Designing a nanobody against DNA primase

The target is DNA primase from Gammaproteobacteria, possibly a single domain of it: MAGRIPRVFINDLLARTDIVDLIDARVKLKKQGKNFHACCPFHNEKTPSFTVNGEKQFYHCFGCGAHGNAIDFLMNYDKLEFVETVEELAAMHNLEVPFKQAAAPARSSAIRGKRFIS

The starting nanobody, numbered sequentially along its chain: QVQLVESGGGLVQAGGSLRLSCAASGATSSLTSVTWFRQAPGKEREFVAAVSFPGDITTYLPSVKGRFTISRDNAKNTVYLQMSSLKPEDTAVYYCGGIKGGGVPRGRGIDYWGQGTQVTVSS

All structures and effects on binding described here are computed predictions, not measurements.

1. What does V51I+S52N+R108G do to the starting design? It is predicted to be very harmful. In the binder's CDR2 loop, V51 grazes target F62 and S52 rests against target H60 and F62, while R108 in CDR3 lies against target H43. The changed binder has no reliable placement on the target, so there are no new contacts to show which change is responsible.

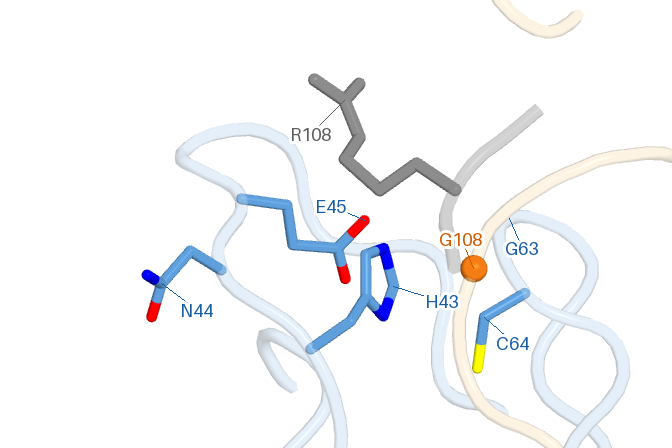
R108G near target H43, E45 and C64, with the old side chain in gray, the new one in orange and the target's residues in blue. The close-ups each come from a single predicted structure, whose polar contacts are dashed; some don't hold up in repeat predictions, and the text doesn't count them.

2. How does the starting design respond to A50V+G102Y? The pair is predicted to be harmful. Binder A50 sits against target F62, and binder G102 just reaches target H67. Both changes add bulk close to a target ring, so crowding is a possible cause, although the new complex is too uncertain to confirm it.

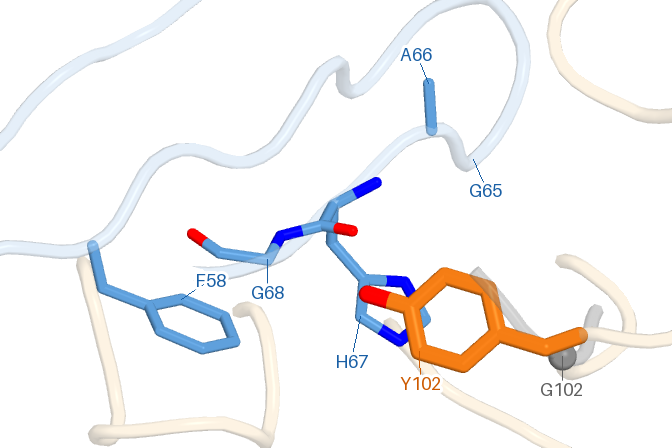
G102Y overlaid on the earlier pose, near target F58, G65 and H67.

3. What if all three binding loops change at once, with T32F+P54V+G109Q? The predicted effect is severely harmful, and no dependable pose emerges. Originally, binder T32 brushes target H60 and H67, binder P54 leans on target F58 and H67, and binder G109 shares a backbone hydrogen bond with target G63. Proline and glycine favor distinctive backbone shapes, so replacing them may distort the loops.

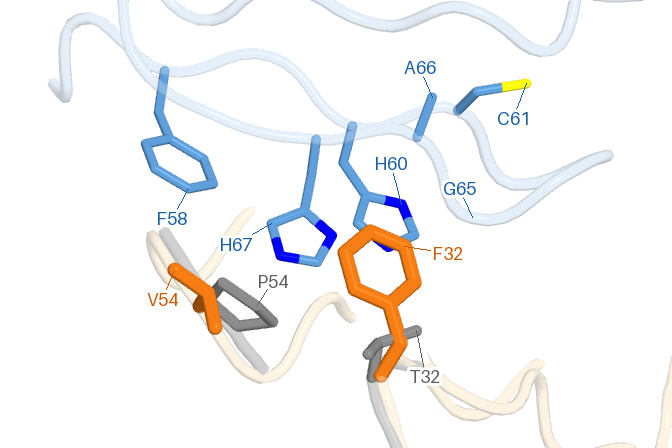
P54V and T32F on the earlier pose, beside target F58, H60 and H67.

4. How does G103D+G107S, which gives two CDR3 glycines polar side chains, compare with the start? It is predicted to do great harm. Binder G103 only skims target G65, A66, H67 and N76, and binder G107 has no lasting contact. These light contacts do not explain why the binder can no longer be placed with confidence.

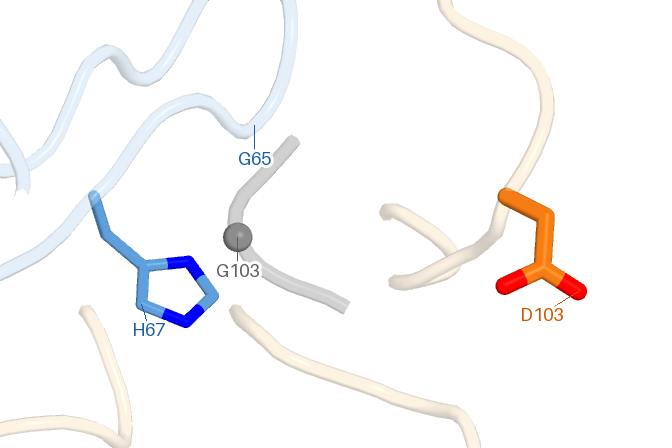
G103D superimposed on the earlier pose, with target G65 and H67.

5. What comes of larger side chains in CDR2, through S52L+T59H? This design is predicted to be very harmful to binding. Binder S52 and T59 both touch target F62, with the serine also meeting target H60. Leucine and histidine may not fit around that phenylalanine, but no trustworthy structure shows where they go.

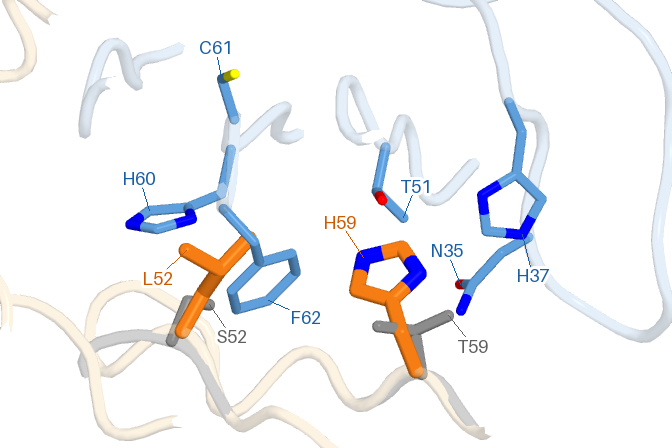
T59H and S52L on the earlier pose, near target H37, T51, H60 and F62.

6. And if the same histidine comes with a CDR1 change, as S33H+T59H? The prediction is again strongly harmful, with an unresolved pose. Binder S33, like T59, lies against target F62. The histidine at 59 is now a suspect, though each of its partners also enlarges a serine next to that ring and could do damage itself.

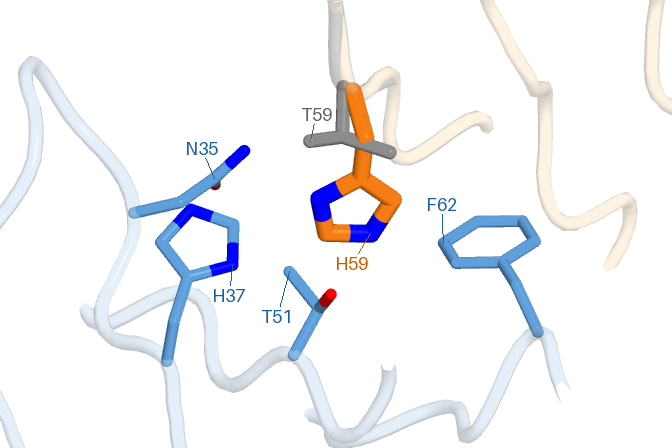
T59H overlaid on the earlier pose, among target N35, H37, T51 and F62.

7. Where does P54D+G109L take the starting design? These changes are predicted to be highly harmful, leaving no credible pose. Aspartate puts a charge where the binder's proline meets the rings of target F58 and H67, and burying a charge is usually costly. Leucine may also disturb the binder's backbone bond to target G63.

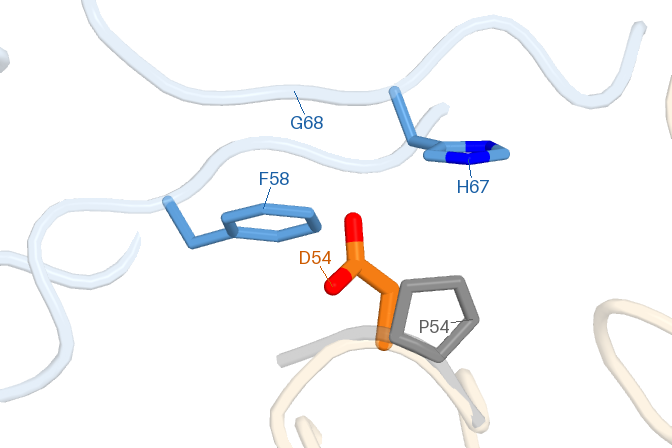
P54D on the earlier pose, next to target F58, H67 and G68.

8. What happens with D56Y+I99L? The pair is predicted to be helpful, and this becomes the best design so far. Binder Y56 gives up the aspartate's salt bridge with target K56 but keeps the backbone hydrogen bond to it. Binder L99 touches target F62 as isoleucine does and adds target G63, while binder P54 gains contact with target H60. Better packing may outweigh the lost charge pair, though neither change is tested alone.

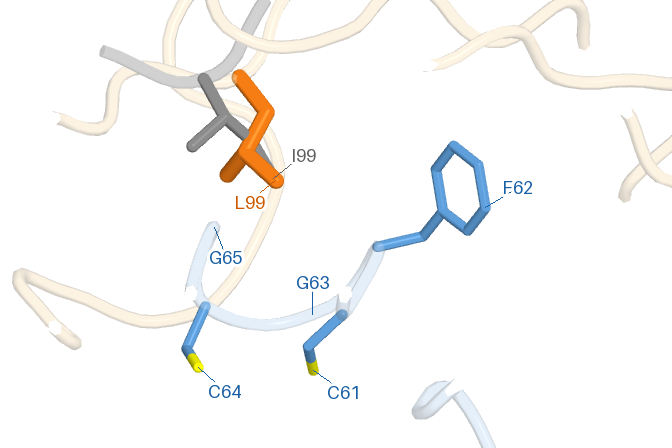
I99L beside the target stretch from C61 to G65.

9. With Y56 and L99 carried forward, what is the effect of I57T+G103S? It is predicted to be very harmful, and the pose becomes uncertain. Binder I57 nestles among target T51, N53, F58, Y59 and F62, a largely aromatic patch that a smaller, more polar threonine probably fills poorly. Binder G103 hydrogen bonds through its backbone to target H67 in the best design so far, so its replacement may also matter.

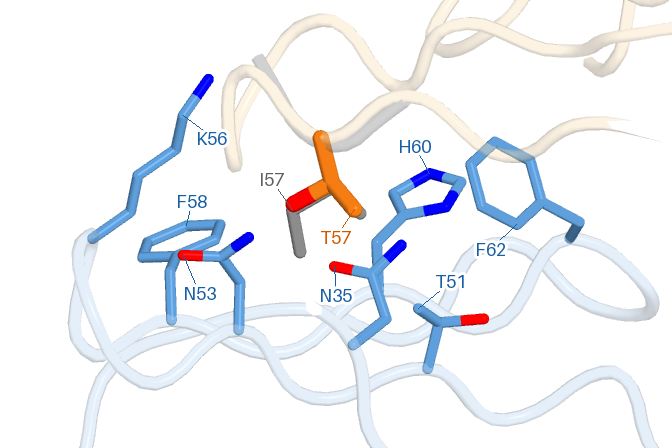
I57T superimposed on the earlier pose, near target T51, N53, F58 and F62.

10. How does the best design so far fare with T32H+R108S? A large harmful effect is predicted. Binder T32 by now hydrogen bonds to target H60, and binder R108 still rests on target H43. Histidine may be too large to keep the bond and serine too short to keep the contact, but there is no reliable pose to check.

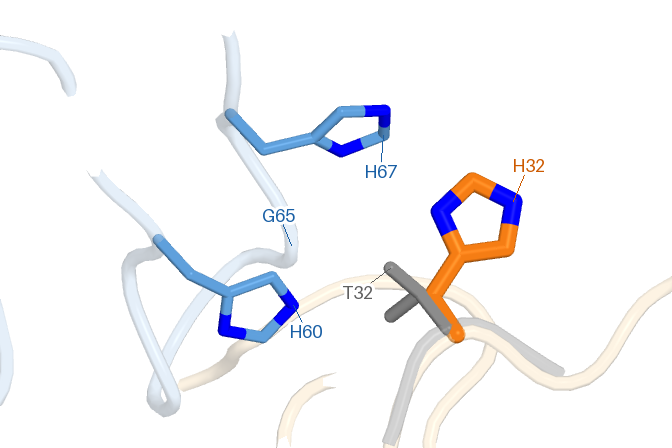
T32H on the earlier pose, with target H60, G65 and H67.

11. What about other residues at those two positions, plus a tryptophan, in T32N+P54W+R108H? Together they are predicted to be severely harmful, with no settled placement. Besides altering the binder's partners for target H60 and H43, they put the largest side chain where binder P54 fits against target F58, H60 and H67. The space may suit only a compact residue.

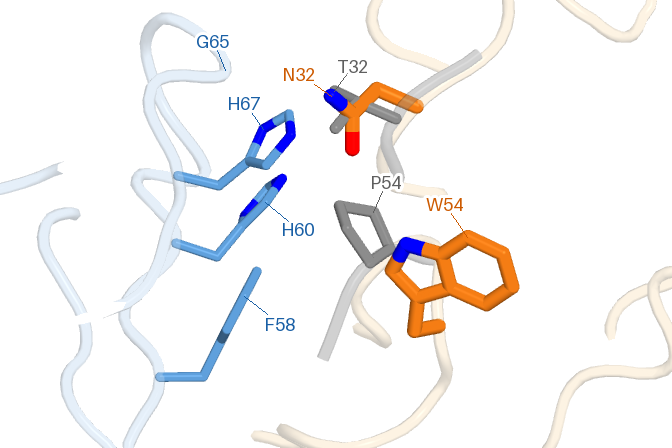
P54W and T32N overlaid on the earlier pose, near target F58, H60 and H67.

12. What follows from Y56D+L99N? This pair is predicted to be very harmful, and no convincing complex forms. Binder D56 merely restores the starting residue, which pairs with target K56 in the starting design, so suspicion falls on binder N99. Its polar amide is probably a poor substitute for leucine against target F62 and G63.

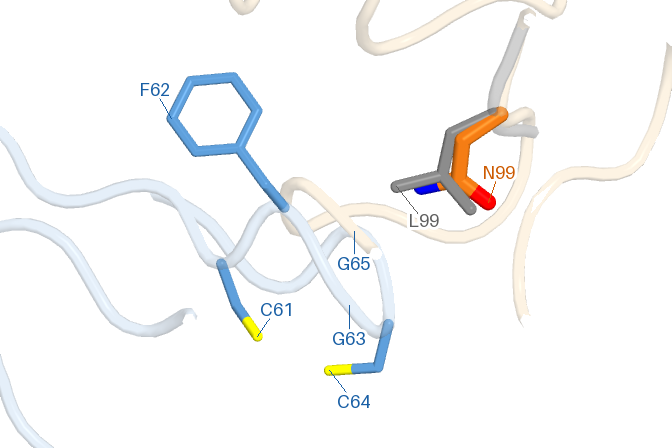
L99N on the earlier pose, alongside target F62, G63 and C64.

13. What do the neighboring changes A50P+V51R bring? They are predicted to be strongly harmful, and the binder's position is left in doubt. Binder A50 contacts target F62, which binder V51 scarcely reaches. Proline removes a backbone hydrogen bond donor and arginine replaces a small nonpolar group with a long charged one, so either could upset the base of CDR2.

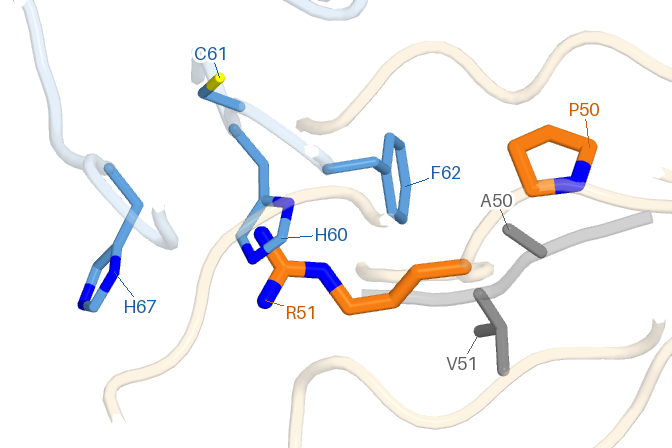
V51R and A50P superimposed on the earlier pose, near target H60 and F62.

14. How does T59V+G103R turn out? It is predicted to be helpful, and both changes join the best design so far. Binder V59 keeps threonine's contact with target F62 and adds target H37 and T51, plausibly because it is similar in size but nonpolar. Binder R103 trades the glycine's hydrogen bonds to target H67 for a salt bridge with target D72 and a backbone hydrogen bond to target N76, while binder P54 loses target H60. Position 103 therefore need not be glycine, and a long, positive side chain may reach an acidic partner that aspartate and serine cannot use.

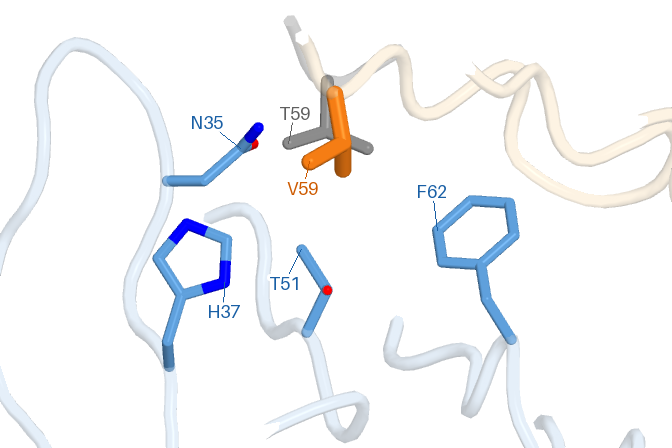
T59V among target N35, H37, T51 and F62.

15. Starting from that design, what does T32L+S52M+V59H do? The predicted harm is large, and no firm pose remains. Leucine lacks the hydroxyl of binder T32, a residue that touches and hydrogen bonds to target H60. Methionine adds bulk near target H60 and F62, and histidine replaces the valine lying against target H37, T51 and F62. Crowding around the phenylalanine is again a reasonable guess.

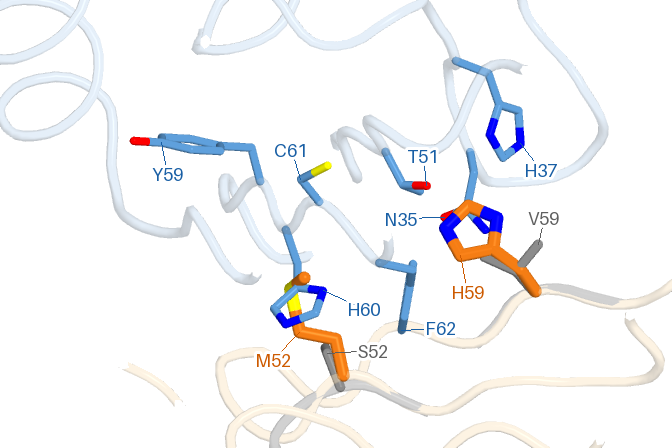
V59H and S52M on the earlier pose, near target H37, T51, H60 and F62.

16. What results from G55A+V104Q+P105G? The trio is predicted to be helpful and is kept in the best design so far. Where binder G55 only brushes target K56 and F58, alanine makes a backbone hydrogen bond to the first and rests on the second. Binder Q104 grazes target A66 and N76, whereas valine has no steady contact. Binder G105 gives up proline's packing against target F42, C64 and A66 and merely skims target C64 to A66. Elsewhere, binder S33 packs against target H60 and takes over T32's hydrogen bond to it, binder G102 gains a backbone bond with target H67, and binder I57 loses target T51. The loops seem to resettle, and no single change can take the credit.

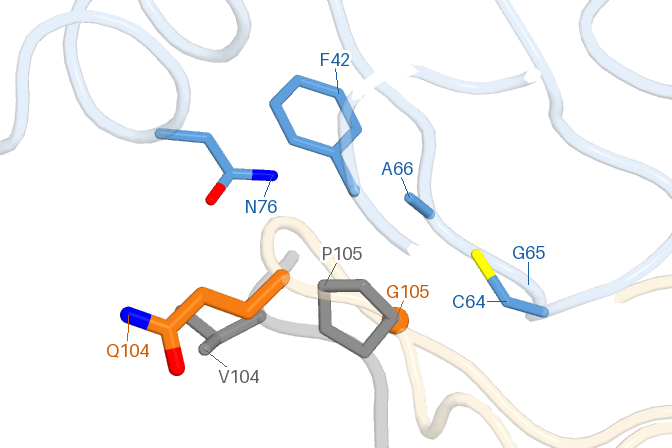
P105G and V104Q near target F42, C64, A66 and N76.

17. With those changes in place, how does L99Y+G102S fare? It is predicted to be very harmful. Binder L99 lies along target F62 to G65; tyrosine loses target G65 but hydrogen bonds to the backbone of target F62 and G63. Binder S102 keeps only light contact where glycine makes backbone bonds with target G65 and H67. The hydrogen bond to target H60 passes from binder S33 to S52, and binder I57 leaves target F62. The new bonds apparently cannot repay the lost backbone pairing and packing.

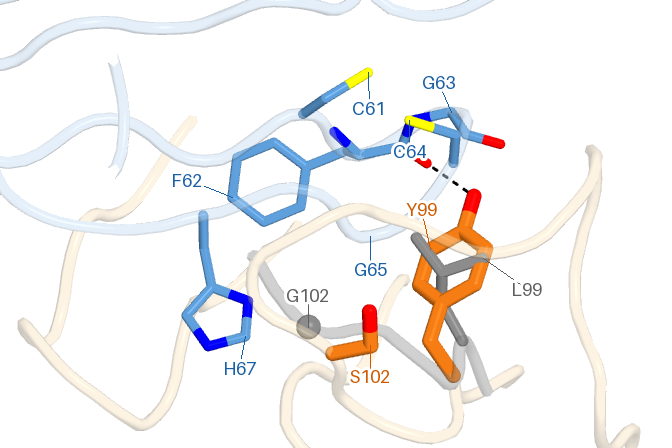
L99Y and G102S beside target F62, G63, G65 and H67.

The best design overall is design 16, which carries G55A+D56Y+T59V+I99L+G103R+V104Q+P105G and is predicted to bind far better than the start, with a confidently modelled interface: QVQLVESGGGLVQAGGSLRLSCAASGATSSLTSVTWFRQAPGKEREFVAAVSFPAYITVYLPSVKGRFTISRDNAKNTVYLQMSSLKPEDTAVYYCGGLKGGRQGRGRGIDYWGQGTQVTVSS

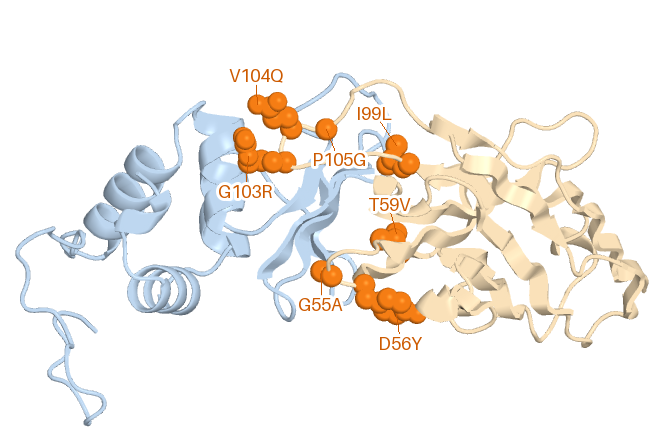
The whole final complex, with the target in pale blue, the binder in pale orange and the side chains that differ from the start as orange spheres.

The predictions favor a binder that surrounds target F62 with small residues (S33, A50 and S52) and aliphatic ones (I57, V59 and L99), with the two serines also meeting target H60. They favor compact binder residues, P54 and A55, against target F58, and a long side chain such as R103 reaching target D72, M75 and N76. Backbone hydrogen bonds carry much of the rest, joining binder A55 to target K56, binder T58 to target N35, and binder G102, R106 and G109 to the target stretch from G63 to H67.

They disfavor designs that add bulk at binder positions 32, 33, 50 or 52, put histidine at 59 or polar groups at 57 or 99, or replace P54, G102, R108 or G109. Because these changes all come in combinations, each warning is an inference. The predicted gains come with conservative nonpolar changes around target F62 and freer changes at binder 55, 56 and 103 to 105.